# Fitting a minibinder to a type 1 fimbrial protein

The starting design is a 71-residue minibinder that lays three strands against its target, a type 1 fimbrial protein from Pseudomonadaceae.

Target sequence: MNKVLITGLLSALAATPAFAYDAQVEINGMVLTESCTINGSGTAPVPINVPMSSINKNALNKVGDWALNTPFKLSLTNCPDSVKIVWEKMANVDGSTGALVNTVAGTNAQIRVLDDTFTPINMNADVGRIVTGGSAELTYYGQYYAKVVPVVPGEIKTFGYITLQY

Starting binder: MRIEAVPQYAFLNGGIDALIVVQVQFIDDETDEILDVENFSKRIIGGNPTEEEVEERAEEFAEEADALVRQ

Computed backbone of the complex, before any changes:
């Protein structure tokens, strides 16, 4: 092994310049596409929690029974001139009702999502809602729903997804 | 047990009509559990009602629904 060559490499490592900058200026920027701010957040996915009051199974004792229209809002700001809001078909969407199925052990009650006319949204085939003018406030409702009876009591935890189509 | 009539409303047909929904809730005083519900609805057909008018009529309908379940 030639000690001179190793000494040369150590000299090169020792010769790495000590950086004597008086200041380091970092310039960070971003070229953005236009996108909505959702409920005050510019980053997706934006969580929206809809806690629902507990009900007794007797409130859901016939097929088609429903209880509690629990409102929640989607506040859109800084949007492009036009944006389409679509509820997505996910694995936990019931193929016949278009409603959200429980994802945990518990009740066989479903959650329907209603629009602001109290019309159930069929998430198997949501055509979406177009928003113009750069901002909007959309009201939806979560609703307990009996697809089948008897409704088994227990916990419900479920989820839906909204996408924005620009 | 307490009874609470909860009114909600929507505008239909571009604001020409309105829909009022009242859920009467039967609530356990100790646990606040909703033990049962009874649903009522009423339409306001025509007249382009204002939000204030619909709110007033929704409260009136809630009182009517409360009275109906107590009979």

On binder strand 2, Gln8 hydrogen-bonds to target Asn69, while Ala10 and Leu12 meet the target loop carrying Thr117 and Phe118. On strand 3, Val21 touches target Trp66 and Phe118, and Gln23 bonds to the backbone of target Leu68. Strand 4 runs from target Ile55 and Asn56 past Ala59 to Trp66.

Every structure and outcome here reflects a computer prediction, not a laboratory measurement. Each round mutates the baseline, the best binder so far.

## Round 1

Binder Gln25 grazes target Leu68, while Asn39 rests against target Trp66 and bonds to its backbone. For predicted binding, is Gln25→Tyr with Asn39→Tyr an upgrade or a downgrade?

A large downgrade, so the baseline stays. The model finds no reliable placement for the variant. The rings may crowd the interface, but neither can be blamed individually.

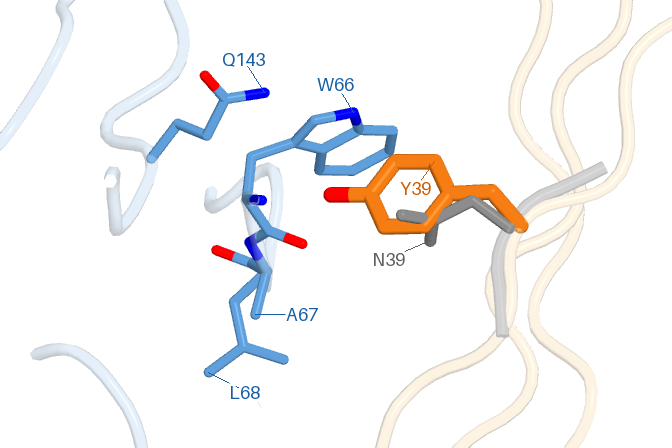
Asn39→Tyr is overlaid on the baseline pose, with the old side chain gray, the new one orange, and target Trp66, Ala67 and Leu68 blue. Throughout, dashed lines are the polar contacts of just the one model drawn; the description keeps to bonds found in a majority of the models.

## Round 2

Binder Ala10 sits against target Thr117 and Phe118, which Leu19 only brushes. In the model, does Ala10→Arg with Leu19→Val tighten or loosen the complex?

It loosens the complex greatly, and both mutations are dropped. No convincing arrangement emerges, perhaps because long, charged arginine cannot fit where a methyl group sat.

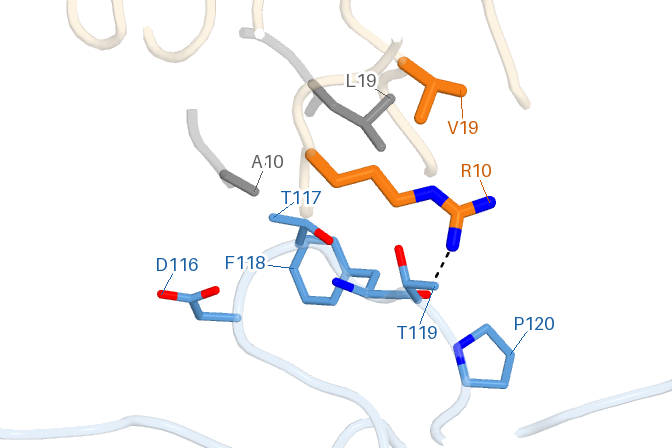
Ala10→Arg and Leu19→Val appear beside target Asp116, Thr117 and Phe118.

## Round 3

Binder Val21 touches target Trp66 and Phe118. Binder Ile34 contacts target Ile55 and Leu68 and pairs backbones with Asn56. Is predicted binding better after Val21→Ile and Ile34→Val, or not?

Better, yes, and this becomes the baseline. Ile21 keeps both aromatic partners. Val34 gives up target Leu68 but adds a backbone hydrogen bond with Ser54, and binder Glu33 now leans on target Ile55 and Asn56. The smaller valine may let the backbones settle together, though the mutations' effects cannot be separated.

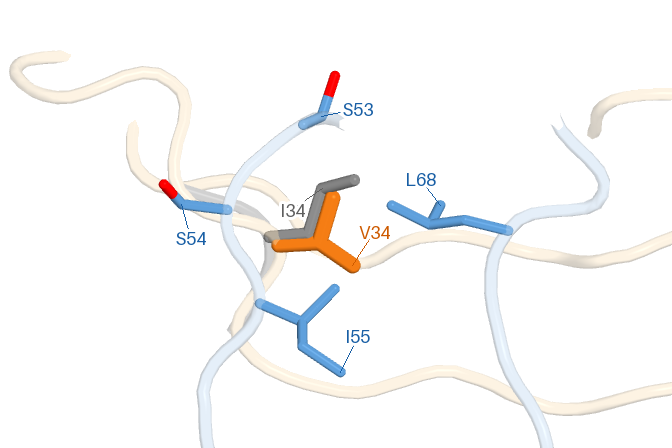
Ile34→Val is shown with target Ser54, Ile55 and Leu68.

## Round 4

Binder Gln8 bonds to target Asn69 and touches Phe118, while Gln23 touches target Ala67 and bonds to Leu68's backbone. True or false: Gln8→Thr with Gln23→Met is predicted to favor binding?

False; it strongly disfavors modelled binding, and the baseline holds. The variant's position is uncertain. Threonine may be too short to reach target Asn69, and methionine lacks glutamine's hydrogen-bonding amide.

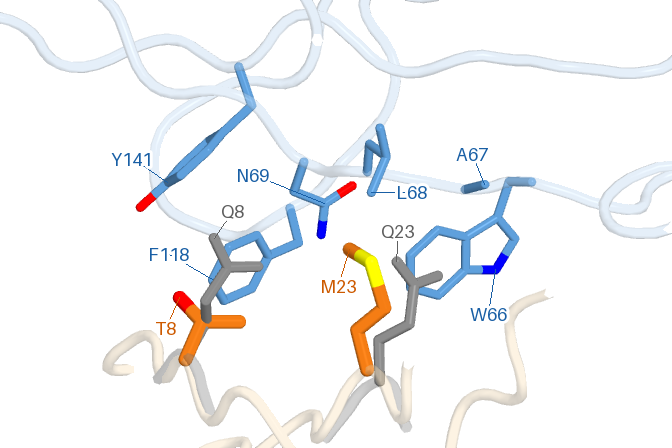
Gln8→Thr and Gln23→Met are overlaid on the baseline pose near target Ala67, Leu68, Asn69 and Phe118.

## Round 5

Binder Glu33 contacts target Ile55 and bonds to Asn56, while Leu35 skims target Asn56, Asn58 and Ala59. With Glu33→Gln and Leu35→Asp, is the binder expected to become less sticky?

Yes, less sticky in the model, so neither is kept. Gln33 adds contact with target Ser54 and shifts its hydrogen bond to Ile55's backbone, while Asp35 remains peripheral. These contacts do not explain the decline, though a charge at position 35 may be unwelcome.

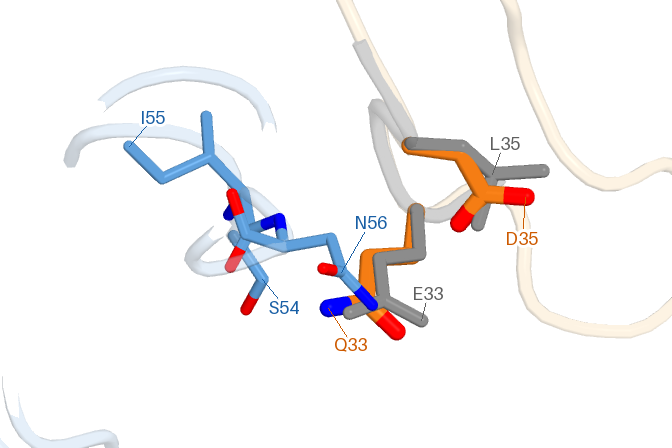
Glu33→Gln and Leu35→Asp appear with target Ser54, Ile55 and Asn56.

## Round 6

Binder Tyr9 lightly touches target Phe118, as Leu35 does target Asn56, Asn58 and Ala59. Is Tyr9→Ala with Leu35→Ala a predicted upgrade or downgrade?

A downgrade, leaving the baseline unchanged. Both alanines keep those faint contacts, but binder Glu33 stops packing against target Ile55 and Asn56. Larger side chains at the rim may help hold the interface in position.

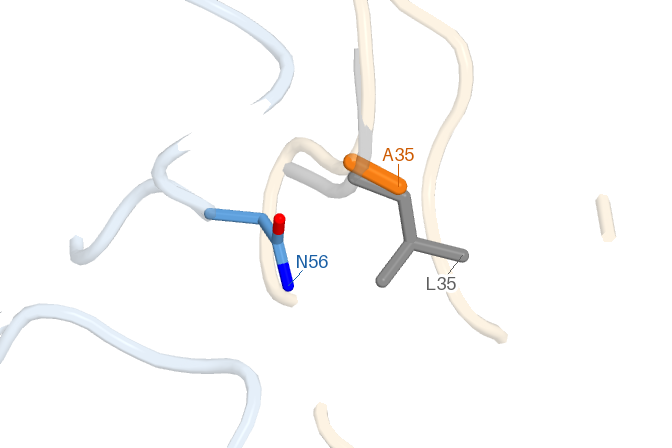
Leu35→Ala is shown beside target Asn56.

## Round 7

Binder Leu12 rests on target Thr117, and Leu35 grazes target Asn56, Asn58 and Ala59. Does Leu12→Trp with Leu35→His tighten or loosen the computed complex?

It loosens it sharply, and the pair is discarded. No dependable pose remains to inspect. Tryptophan's bulk, histidine's polarity or both could be responsible.

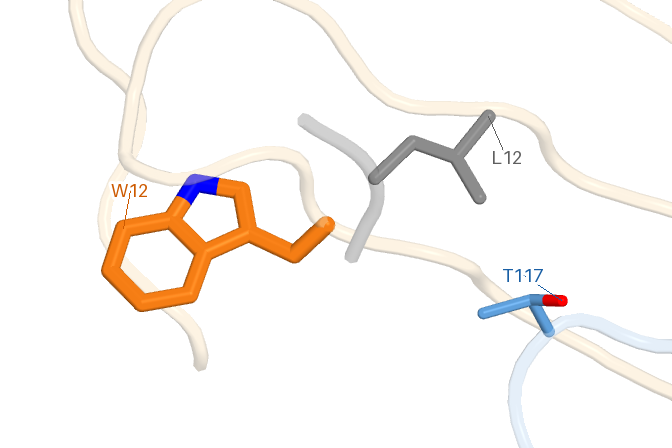
Leu12→Trp is overlaid on the baseline pose beside target Thr117.

## Round 8

Binder Leu19 brushes target Thr117 and Phe118, while Gln23 contacts target Ala67 and bonds to Leu68's backbone. Is modelled binding better after Leu19→Val and Gln23→Met, or not?

Not better; it is about unchanged, and the baseline stays. Val19 settles against target Phe118, and Met23 trades the hydrogen bond for packing against target Trp66, Leu68 and Asn69. Binder Gln8 gains target Tyr141 and Gln25 gains target Leu68, but Ile21 loses target Trp66.

Gains and losses seem to cancel. This points to Ala10→Arg in round 2 and Gln8→Thr in round 4 as the likelier culprits, although neither is tested alone.

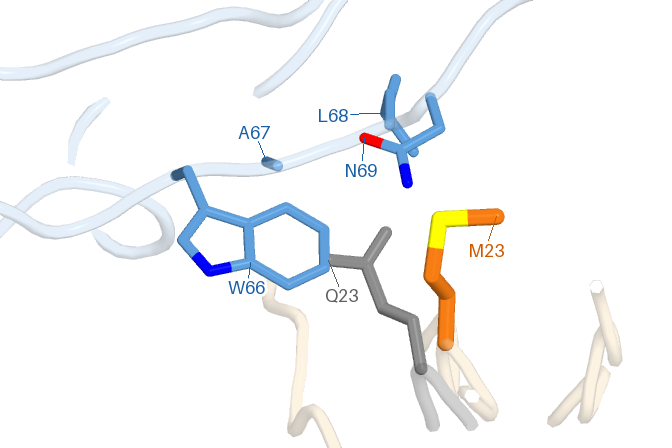
Gln23→Met appears with target Trp66, Ala67, Leu68 and Asn69.

## Round 9

Binder Tyr9 skims target Phe118, while Asn39 touches target Trp66 and bonds to its backbone. True or false: Tyr9→Phe with Asn39→Thr is expected to favor binding?

True, and both join the baseline. Phe9 lightly touches target Phe118 and Tyr141, and Thr39 still meets target Trp66, without the hydrogen bond. Binder Gln23 gains packing with target Trp66, as does Gln25 with target Leu68. A closer fit along strand 3 may outweigh the lost bond, whichever mutation causes it.

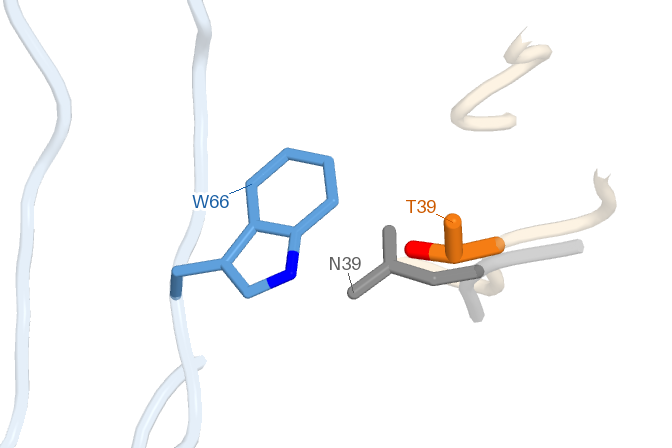
Asn39→Thr is shown beside target Trp66.

## Round 10

Binder Gln8 bonds to target Asn69 and touches Phe118 and Tyr141. Binder Gln23 bonds to the backbones of target Trp66 and Leu68. With Gln8→Asn and Gln23→Asn, does the modelled binder become less sticky?

Yes, far less sticky by prediction, so the glutamines stay. The variant has no trustworthy placement. Asparagine keeps the amide but is one carbon shorter, which suggests that reach matters at one or both sites.

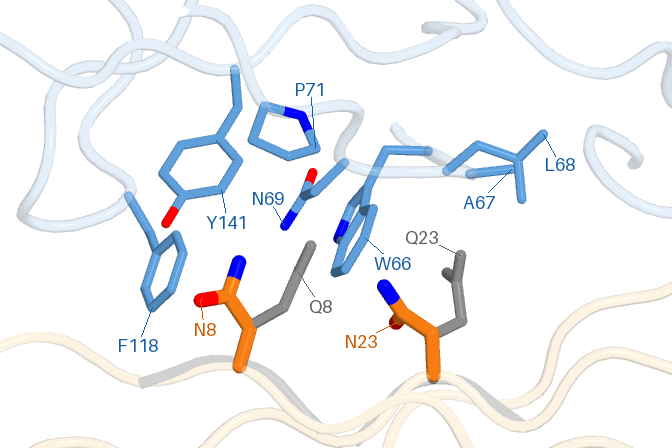
Gln8→Asn and Gln23→Asn are overlaid on the baseline pose near target Trp66, Leu68, Asn69 and Phe118.

## Round 11

In this baseline, binder Ile21 leans on target Phe118, and Asp36 just reaches target Asn58 and Ala59. For computed binding, is Ile21→Met with Asp36→Leu an upgrade or a downgrade?

A steep downgrade, and neither carries forward. The model cannot settle on a complex. Flexible methionine may fit less well than branched isoleucine, or leucine may suit a largely exposed site poorly.

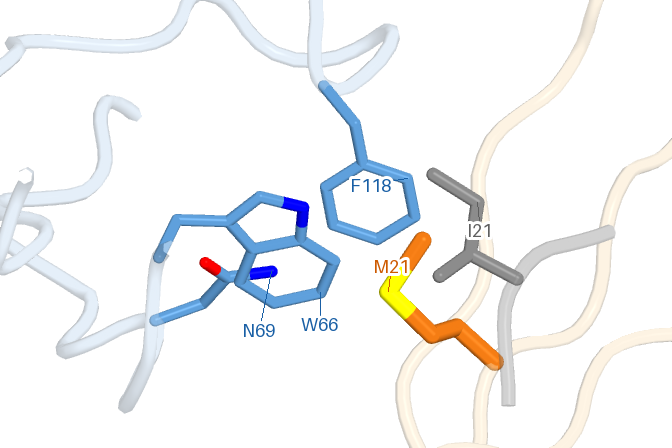
Ile21→Met appears with target Trp66, Asn69 and Phe118.

## Round 12

Binder Gln8 bonds to target Asn69 beside Phe118 and Tyr141, and Leu12 contacts target Thr117. In the model, does Gln8→Lys with Leu12→Trp tighten or loosen the complex?

It loosens it greatly, and the baseline stands. No clear binding arrangement appears. Lysine cannot accept hydrogen bonds as glutamine does, but Trp12 also features in round 7's decline, so either may be responsible.

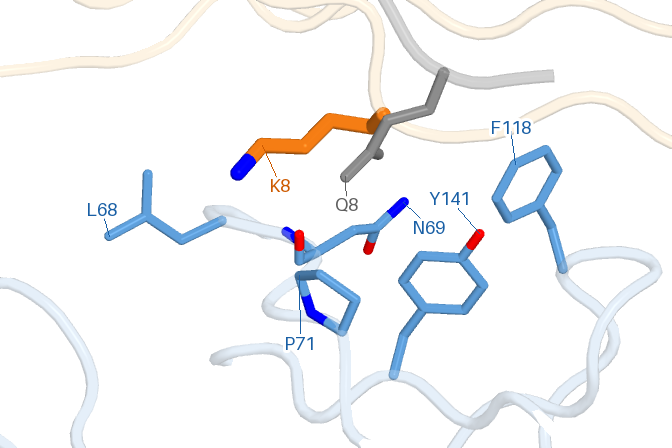
Gln8→Lys is overlaid on the baseline pose near target Asn69, Phe118 and Tyr141.

## Round 13

Binder Glu33 now lies against target Ser54, Ile55 and Asn56 without a hydrogen bond, and Leu35 brushes target Asn56, Asn58 and Ala59. Is predicted binding better after Glu33→Val and Leu35→Met, or not?

Better, yes, and both enter the baseline. Val33 keeps the same partners, while Met35 makes fuller contact with target Asn56. Valine's preference for strands and methionine's flexible reach could each contribute.

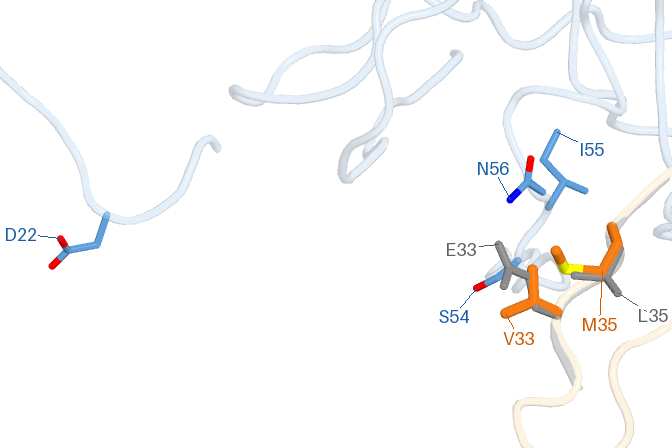
Glu33→Val and Leu35→Met are shown with target Ser54, Ile55 and Asn56.

## Round 14

Binder Ala10 meets target Thr117 and Phe118, and Met35 rests on target Asn56. True or false: Ala10→Tyr with Met35→Asn would favor computed binding?

False; it heavily disfavors predicted binding and is set aside. The pose is unreliable. As with arginine, a large residue at position 10 may collide with the target loop, though losing Met35 could also matter.

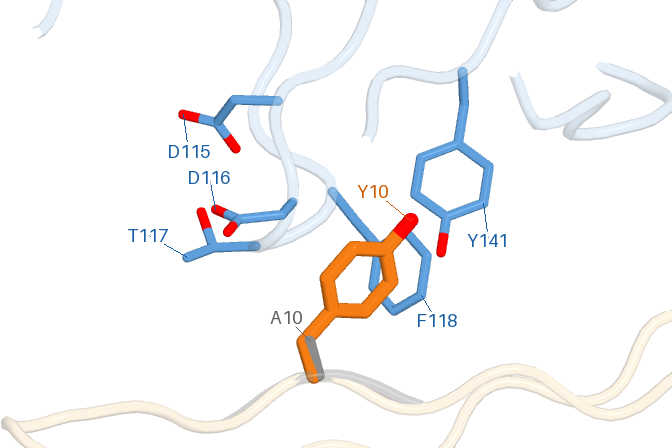
Ala10→Tyr is overlaid on the baseline pose near target Asp116, Thr117 and Phe118.

## Round 15

Binder Ile21 touches target Trp66 and Phe118. Binder Val34 contacts target Ile55 and Leu68 and pairs backbones with Ser54 and Asn56. With Ile21→Ser and Val34→Thr, is the binder predicted to become less sticky?

Yes, much less sticky in the model, so the baseline remains. Ser21 makes no lasting target contact, Thr34 keeps the backbone bonds but loses target Leu68, and binder Gln23 loses target Ala67. Backbone pairing apparently cannot make up for lost hydrophobic packing.

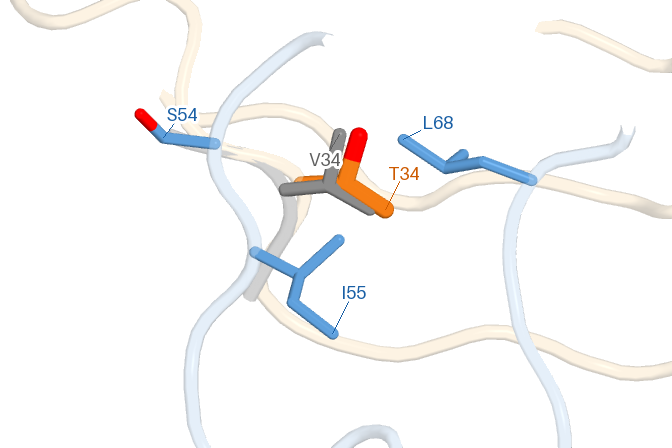
Val34→Thr appears with target Ser54, Ile55 and Leu68.

## Round 16

Binder Val33 and Val34 lie along target Ser54, Ile55 and Asn56, with Val34 also touching target Leu68. Is Val33→Ser with Val34→Phe a predicted upgrade or downgrade?

A large downgrade, so both valines stay. The model offers no credible placement. Phenylalanine may push the paired backbones apart, and serine may support the strand less well.

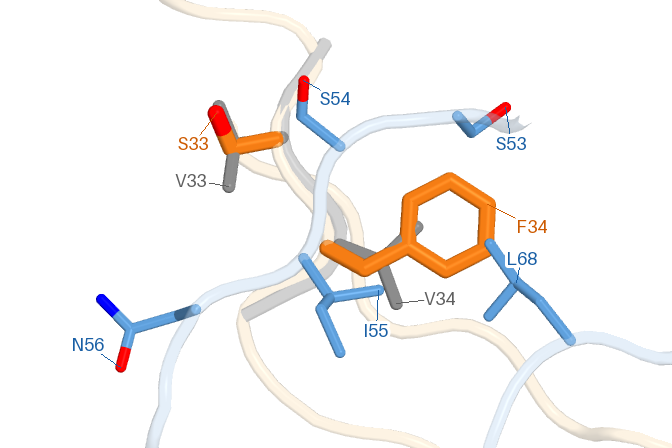
Val33→Ser and Val34→Phe are overlaid on the baseline pose near target Ser54, Ile55, Asn56 and Leu68.

## The final design

The best design comes from round 13 and carries Tyr9→Phe, Val21→Ile, Glu33→Val, Ile34→Val, Leu35→Met and Asn39→Thr. Its interface is confidently modelled, and it is predicted to bind far better than the start.

Final binder: MRIEAVPQFAFLNGGIDALIIVQVQFIDDETDVVMDVETFSKRIIGGNPTEEEVEERAEEFAEEADALVRQ

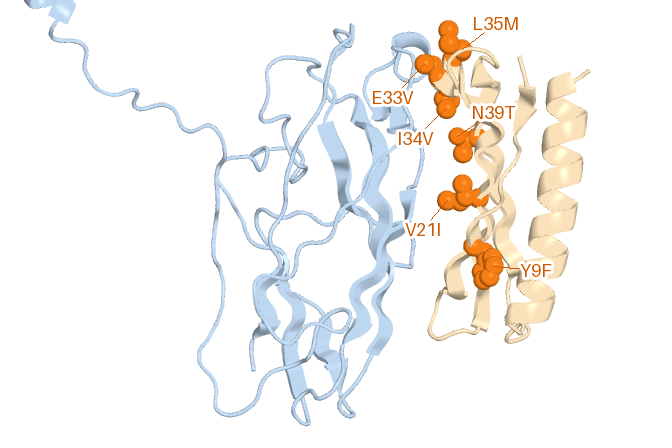
The final complex shows the target in pale blue and the binder in pale orange, with side chains that differ from the start as orange spheres.

## What this target wants

Because the mutations come in pairs, preferences at single positions remain inferences. The predictions favor a branched hydrophobic residue at binder position 21, against target Trp66 and Phe118. Beside it they favor glutamine at 8 to reach target Asn69, with small alanine at 10 and leucine at 12 against the target's Thr117 loop. Binder Gln23 bonds to the backbones of target Trp66 and Leu68, although methionine appears tolerable there.

On strand 4, the predictions favor compact valines at 33 and 34, with the latter's backbone paired to target Ser54 and Asn56. Binder Met35, Val37 and Thr39 extend the packing across target Asn56, Ala59, Ala67 and Trp66.

They argue against bulky replacements at binder positions 10, 12 and 34, shorter or charged residues at 8, and polar residues at 21, 34 and 35.